# Fitting a minibinder to an ArsR-type protein

An exposed strand edge next to an oily patch poses a double chemical problem. The strand offers backbone hydrogen bonds that need well-aligned partners, while the patch needs covering without stranding the charged groups around its rim. That is the site here, on an HTH arsR-type domain-containing protein from a marine metagenome.

The target sequence: MNKGARTYLKSAVKAASHPVRSKILKTLKAGSMSTPDLEEAVGENRYNLYHHLDVLIESDLIHEIRSGKKSKYYQLNTPKKPNVAVFIFTEEDFIKDFTTWNKMLDGLEKIEGGKIPIRGKITQAEIHLSYR

The starting minibinder, 78 residues long: NNPNGKKLLMEVVLRAGDEVVKIIDADGVDDKETIREILENILTLAEKAYTKEEFEERMRKLLDIAKESGIDVDFEPQ

Backbone model:
Amino acid sequence: MNKGARTYLKSAVKAASHPVRSKILKTLKAGSMSTPDLEEAVGENRYNLYHHLDVLIESDLIHEIRSGKKSKYYQLNTPKKPNVAVFIFTEEDFIKDFTTWNKMLDGLEKIEGGKIPIRGKITQAEIHLSYR
Amino acid sequence: NNPNGKKLLMEVVLRAGDEVVKIIDADGVDDKETIREILENILTLAEKAYTKEEFEERMRKLLDIAKESGIDVDFEPQ
Repeated sequence: MNKGARTYLKSAVKAASHPVRSKILKTLKAGSMSTPDLEEAVGENRYNLYHHLDVLIESDLIHEIRSGKKSKYYQLNTPKKPNVAVFIFTEEDFIKDFTTWNKMLDGLEKIEGGKIPIRGKITQAEIHLSYR
Repeated sequence: NNPNGKKLLMEVVLRAGDEVVKIIDADGVDDKETIREILENILTLAEKAYTKEEFEERMRKLLDIAKESGIDVDFEPQ
């Protein structure tokens, strides 16, 4: 079933917003990872992890890479839909260019019409872009 | 109406650890200069945050989205 761009984007945002899935995305931002490494990094039991990985795959936010008959890895995805872009930033990225990060937040406040009051507490930003 | 233009969709989720502290939902915002600045800052951050291959793939898509939305993003990769 084809969905409009707004519905697609809201669905992807919902998939990314869950605490466990957000942690998976943060972890995969640092590099592709095997299932066992993800279990350790995320601190989630294996069966719950597989559920969350399936949701992220269905939402086109990650994909599975198979290497040989036993190894499989997960990697962040550029969504296949050509008019969708996703950017994930973490604390490490904010520190690398704090001036640009704050300028971006200034712009977002103008769009929202209000302050983002806890800038120093933000640990992750997920930005989904499209058009309709 | 922008004759080249779709309307830009942007959703931003800001988290403090396990908690979502803000969701910003922009759908066809008229302030194209502010949107342009946000998009350029996204690319500036992303160039430092991603590998070159990952960044170029994401930059190309962002630039296409901006163009379709009538937003003139000017970005020079380093």

The binder's first strand pairs with the target's strand from Thr123 to Ser130, and its two helices lie across the neighbouring surface. All structures and outcomes here are computed, not measured, so real binding may differ.

## 1. Isoleucine in place of Leu8

With isoleucine in place of Leu8, predicted binding holds steady. This position on the binder's first strand only grazes the target's Ser130 and Tyr131 with either side chain, so moving the branch point probably matters little. The starting design remains the best so far.

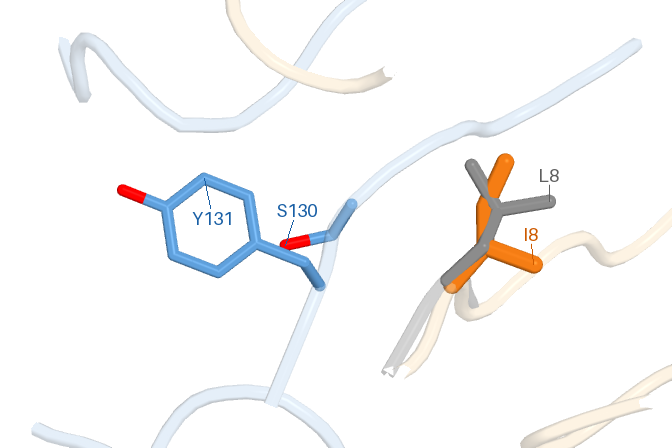
Isoleucine in place of Leu8 near the target's Ser130 and Tyr131, with the old side chain gray, the new one orange and target residues blue. Here and below, any dashes link polar atoms that lie close in one sampled model; some don't hold up in repeat predictions, and the text doesn't count them.

## 2. Leucine in place of Lys6

I'd call leucine in place of Lys6 a predicted winner for binding the target. The lysine, in a binder loop, rests against the target's Tyr131 and Arg132, whereas leucine makes no lasting contact. The contacts don't explain the gain, though removing a positive charge near Arg132 may ease repulsion. Leu6 is carried forward in the new best design so far.

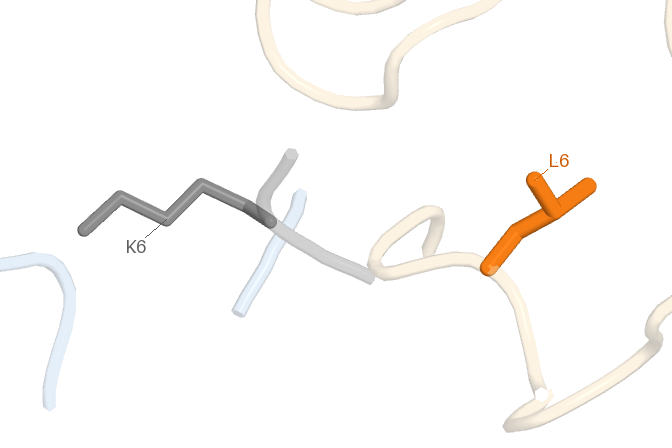
Leucine in place of Lys6, with the old binder overlaid on the new pose and no target residue close enough to draw.

## 3. Glutamine in place of Val12

The modelled interface after putting glutamine in place of Val12 is plausibly much less stable. From the binder's first strand, valine nestles against the target's Leu108 and Ile127. Glutamine reaches these and Met104, but the binder shifts its pose. Burying a polar amide among oily side chains is the likely cost, and Val12 stays.

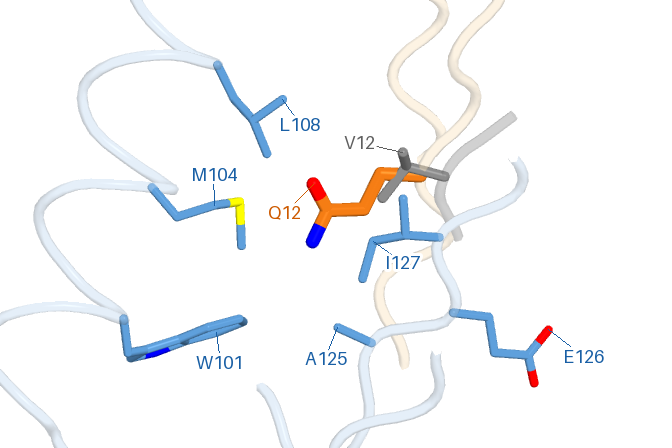
Glutamine in place of Val12 among the target's Met104, Leu108 and Ile127, with the old binder overlaid on the new pose.

## 4. Valine in place of Ala49

With valine in place of Ala49, the variant's predicted affinity probably sinks below the best design so far. Alanine, on the binder's first helix, touches the target's Phe89 and Asp93. Valine adds Lys96, but the binder's Lys48 loses its backbone hydrogen bond to that residue, and its Leu45 leaves the target's Thr100 and Trp101. The extra bulk seems to unseat the helix.

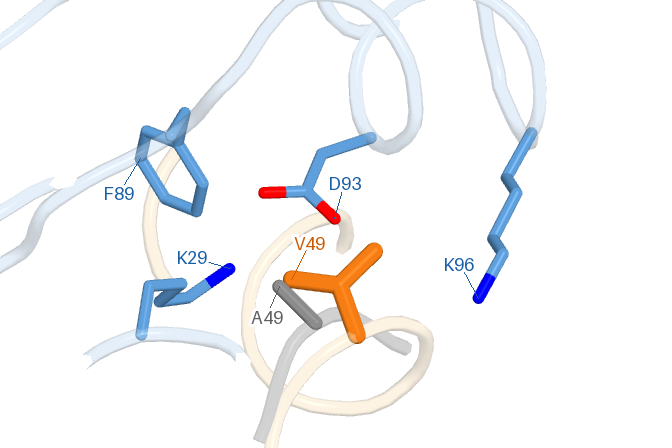
Valine in place of Ala49 beside the target's Phe89, Asp93 and Lys96.

## 5. Tryptophan in place of Leu9

With tryptophan in place of the binder's Leu9, predicted binding weakens. This first-strand leucine lies against the target's Ala5, Arg6, Ser130, Tyr131 and Arg132. Tryptophan keeps most of that, including the backbone hydrogen bond to Ser130, but loses Tyr131. The broad, rigid ring probably fits this corner less well, so leucine stays.

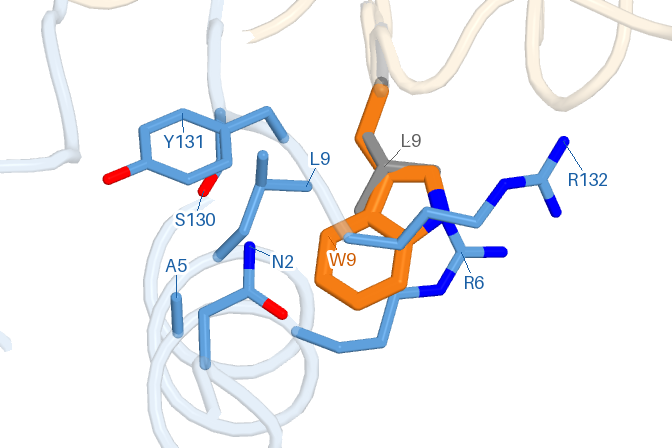
Tryptophan in place of the binder's Leu9 near the target's Ala5, Arg6 and Ser130 to Arg132.

## 6. Leucine in place of Lys48

I'd call leucine in place of Lys48 a heavy loser for predicted binding. On the binder's first helix, lysine forms a salt bridge with the target's Asp97 and a backbone hydrogen bond with Lys96. Leucine merely leans on Lys96. The pose shifts, and the binder's distant Leu9 loses part of its grip, suggesting that the charge pair helps hold the whole binder in position.

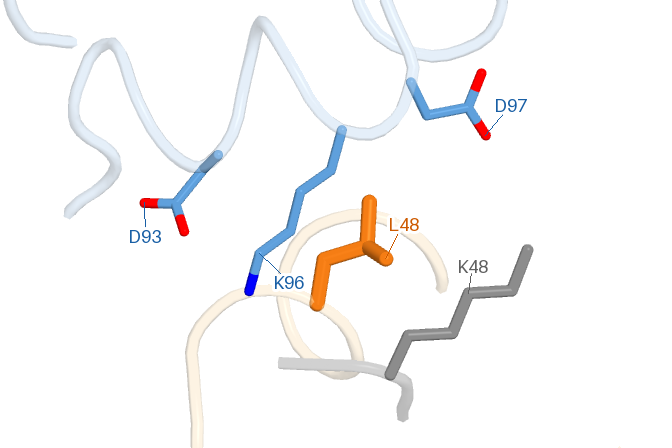
Leucine in place of Lys48 near the target's Asp93, Lys96 and Asp97.

## 7. Phenylalanine in place of Arg15

The modelled interface after putting phenylalanine in place of Arg15 is plausibly more stable. Arginine, on the binder's first strand, hydrogen-bonds to the target's Ser22 and the backbone of Ser17. Phenylalanine gives up those bonds and packs against Ser17, Ser22, Gln124 and Glu126, while backbone pairing with Thr123 and Gln124 survives.

A flat ring may cover this polar shelf with less cost in lost flexibility and displaced water. Phe15 joins Leu6 in the best design so far.

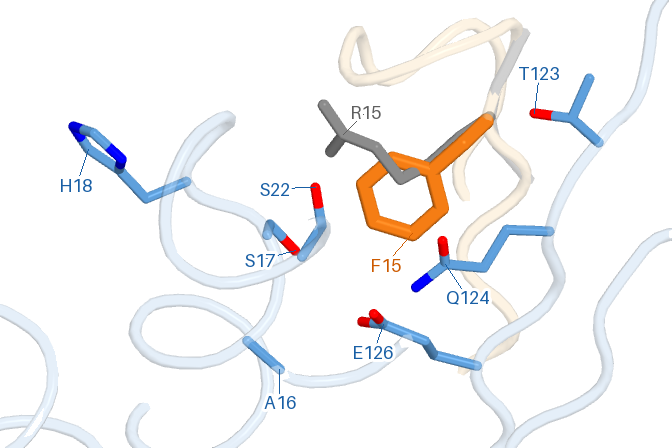
Phenylalanine in place of Arg15 beside the target's Ser17, Ser22, Gln124 and Glu126.

## 8. Tryptophan in place of Ile38

With tryptophan in place of Ile38, the variant's computed affinity probably falls below the best design so far. From the binder's first helix, isoleucine meets the target's Gly107, Leu108 and Ile111. Tryptophan also reaches Met104, Ile127 and Leu129, but the binder's Met10 loses Leu129 and its Val29 loses Ile111. The ring appears to displace neighbours that already fill this space.

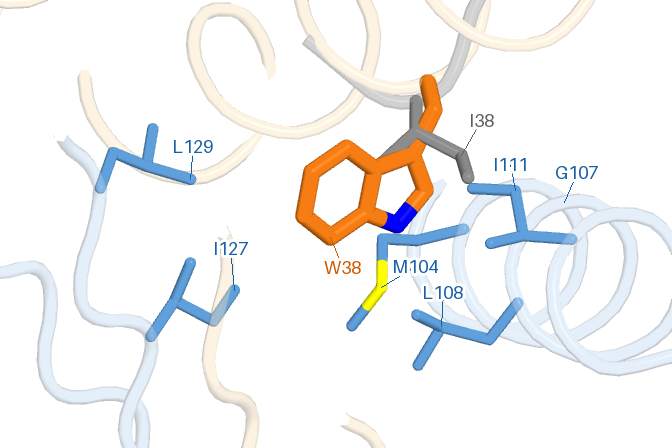
Tryptophan in place of Ile38 among the target's Met104, Leu108, Ile111, Ile127 and Leu129.

## 9. Alanine in place of Leu62

With alanine in place of Leu62, binding is predicted to weaken. Leucine, on the binder's second helix, spans the target's Phe87 and Leu129. Alanine reaches only Phe87, probably leaving a gap in the hydrophobic packing. The leucine is kept.

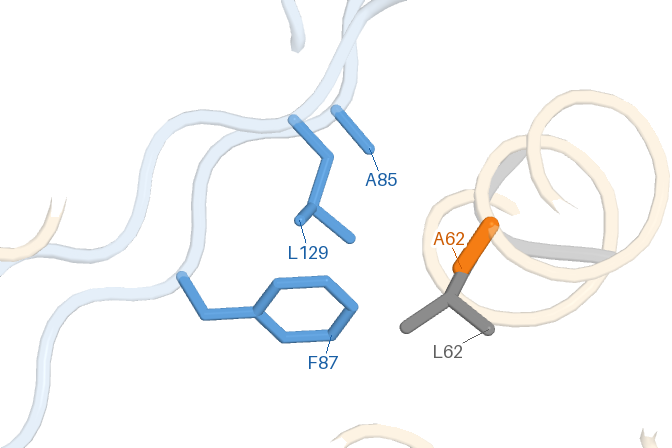
Alanine in place of Leu62 facing the target's Ala85, Phe87 and Leu129.

## 10. Lysine in place of Ala46

I'd call lysine in place of Ala46 a major loser for predicted binding. Both residues point from the binder's first helix at the target's Phe87 and Phe89, but lysine brings a long, charged chain to a spot that a methyl group fills. The binder's Leu43 also loses Phe87. Crowding and a poorly solvated charge are likely causes.

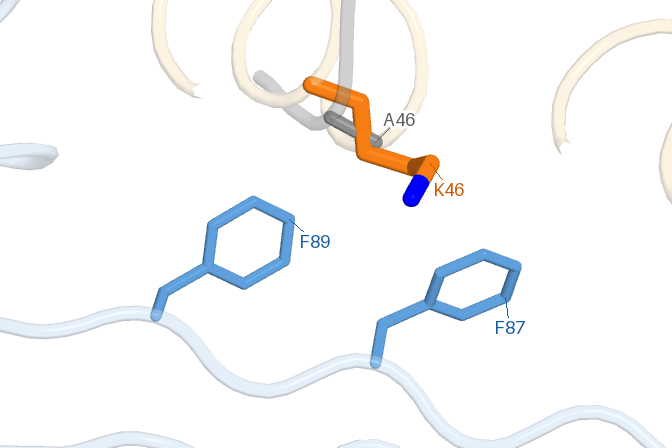
Lysine in place of Ala46 against the target's Phe87 and Phe89.

## 11. Glutamine in place of Asn41

The modelled interface after putting glutamine in place of Asn41 is plausibly as stable as before. Asparagine, on the binder's first helix, touches the target's Thr100 and Met104. The longer amide adds Lys103 and a hydrogen bond to the Met104 backbone, while the binder's Leu45 loses Met104. Gain and loss may cancel, and the mutation is not carried forward.

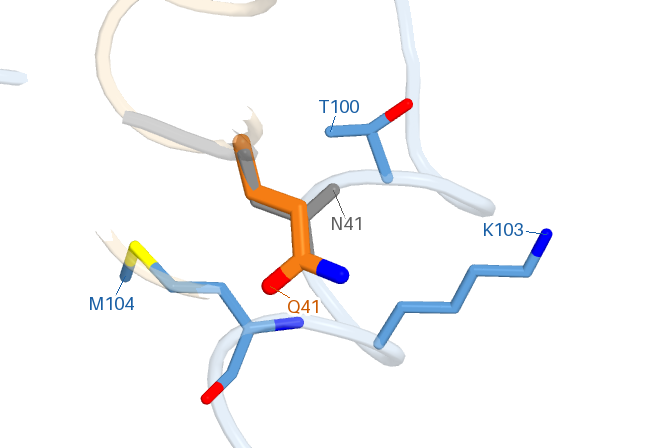
Glutamine in place of Asn41 beside the target's Thr100, Lys103 and Met104.

## 12. Glutamate in place of Ala49

With glutamate in place of Ala49, the variant's predicted affinity probably sinks far below the best design so far. Alanine's contact with the target's Phe89 and its backbone hydrogen bond to Lys29 both disappear, and the new carboxylate sits near the target's Asp93. As with valine, room seems short, and repulsion between like charges probably compounds the problem.

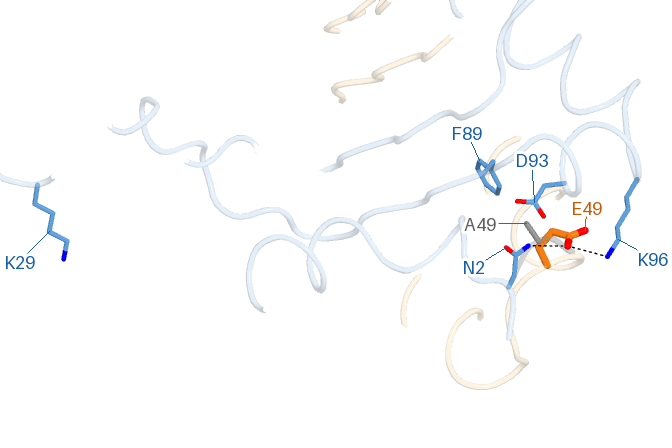
Glutamate in place of Ala49 near the target's Lys29, Phe89 and Asp93.

## 13. Isoleucine in place of Leu14

With isoleucine in place of Leu14, modelled binding is about unchanged. Both side chains reach from the binder's first strand to the target's Ile116 and Ile122, although isoleucine misses Ala125. This pocket apparently accepts either hydrophobic shape. With no clear gain, Leu14 stays.

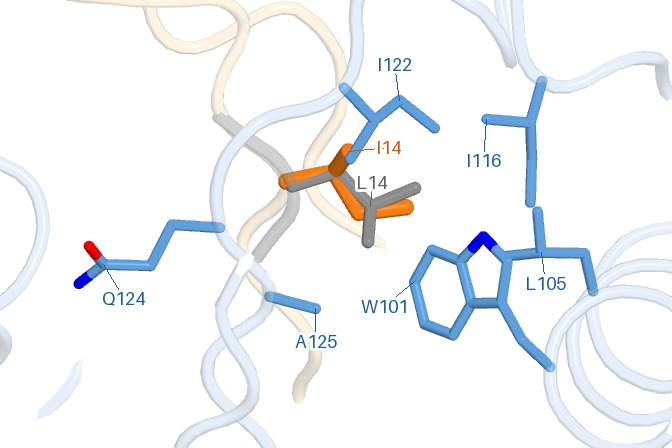
Isoleucine in place of Leu14 near the target's Ile116, Ile122 and Ala125.

## 14. Serine in place of Phe15

I'd call serine in place of Phe15 a predicted loser for binding the target. Backbone pairing with the target's Thr123 and Gln124 remains, but the small side chain gives up the ring's packing on Ser17, Ser22, Gln124 and Glu126. That suggests phenylalanine contributes by covering this surface, beyond simply removing arginine's charge.

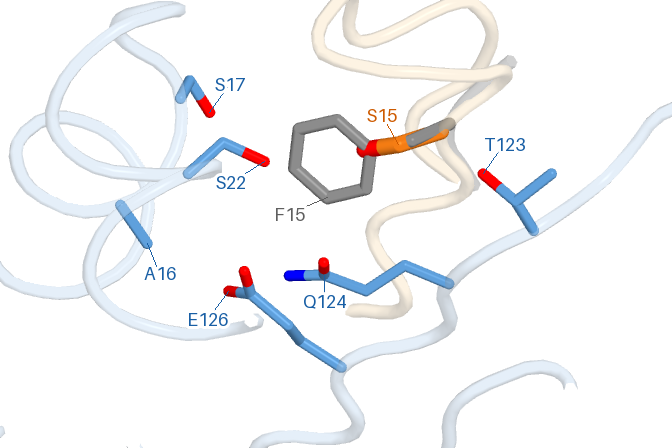
Serine in place of Phe15 near the target's Ser17, Ser22, Gln124 and Glu126.

## 15. Tyrosine in place of Leu62

The modelled interface after putting tyrosine in place of Leu62 is plausibly far less stable. Tyrosine keeps the target's Leu129 but trades Phe87 for Ala85. Like alanine, it fails to span Phe87 and Leu129, and its bulk and hydroxyl may be harder to accommodate than a gap. Leucine remains.

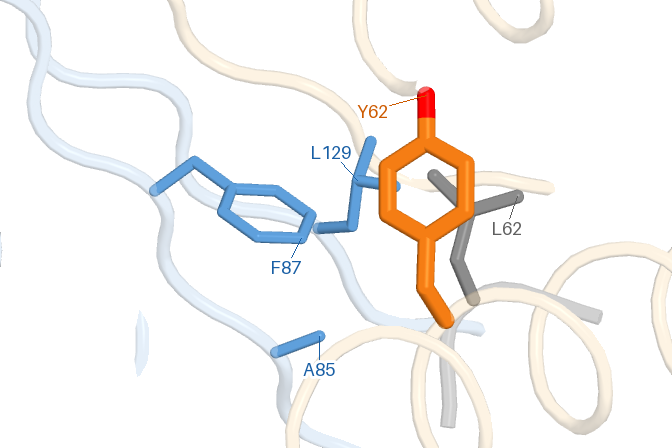
Tyrosine in place of Leu62 among the target's Ala85, Phe87 and Leu129.

## 16. Lysine in place of Glu68

With lysine in place of Glu68, the variant's expected affinity probably drops below the best design so far. Either residue rests on the target's Tyr131 from the binder's second helix, so the contacts offer no explanation. A positive charge may be less welcome near the target's Arg132. Glu68 stays.

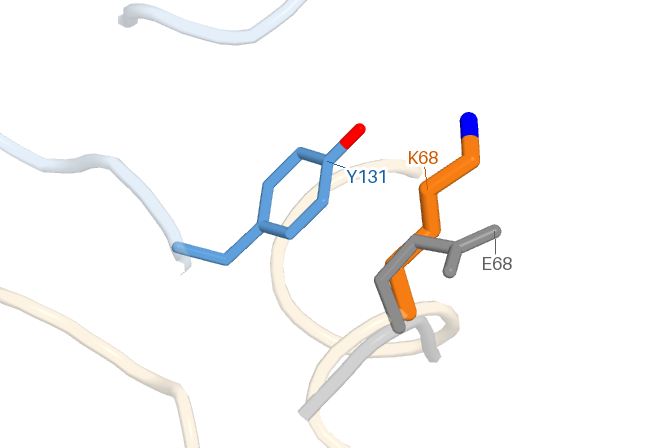
Lysine in place of Glu68 beside the target's Tyr131.

## 17. Tyrosine in place of Phe15

With tyrosine in place of Phe15, predicted binding weakens sharply. Tyrosine keeps the ring's packing and adds hydrogen bonds, including to the target's Glu126 and the backbone of Ala16. These contacts don't account for the drop. The hydroxyl may be costly to bury, or may constrain how the ring sits, and phenylalanine is kept.

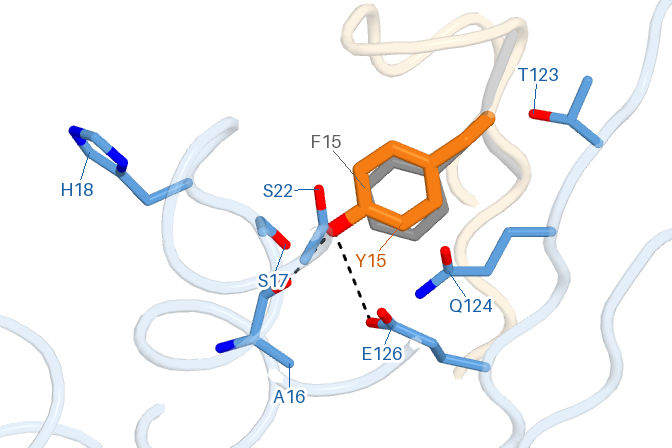
Tyrosine in place of Phe15 beside the target's Ala16, Ser17, Ser22 and Glu126.

## What this target wants from a binder

The best design overall has leucine in place of Lys6 and phenylalanine in place of Arg15. It is predicted to bind far better than the start, with a confidently modelled interface.

Its sequence: NNPNGLKLLMEVVLFAGDEVVKIIDADGVDDKETIREILENILTLAEKAYTKEEFEERMRKLLDIAKESGIDVDFEPQ

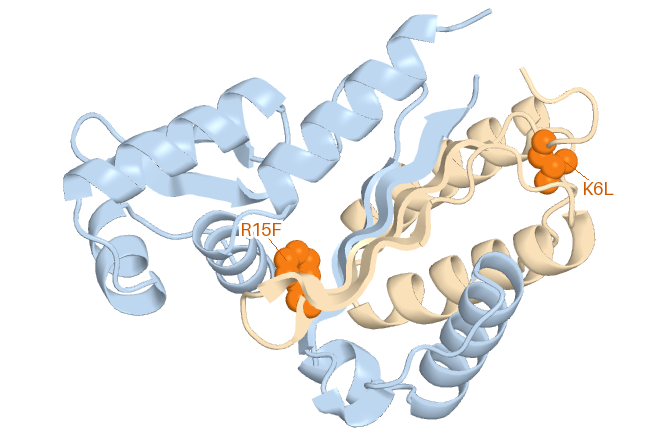
The final complex, with the target pale blue, the binder pale orange and the side chains that differ from the start as orange spheres.

The predictions favor a binder strand that pairs with the target's Thr123 to Ser130 edge and carries well-fitted hydrophobic side chains. These are leucine at binder position 9, valine at 12 against the target's Leu108 and Ile127, and leucine or isoleucine at 14. At 15, phenylalanine does best of the residues tried, over the target's Ser17, Ser22 and Gln124.

On the binder's helices, they favor Ile38 against the target's Leu108 and Ile111, small alanines at 46 and 49 against its Phe89, and Leu62 spanning its Phe87 and Leu129. At the rim, the binder's Lys48 should keep its salt bridge to the target's Asp97. Near the target's C-terminus, leucine at 6 and glutamate at 68 each fare better than lysine, while positions 8 and 41 tolerate conservative swaps.

The predictions argue against polar or charged groups in the oily patch, an acid beside the target's Asp93, and large rings at binder positions 9, 38 and 62. Extra contacts alone are a poor guide, since tryptophan at 38 and tyrosine at 15 both add interactions and still lower predicted binding.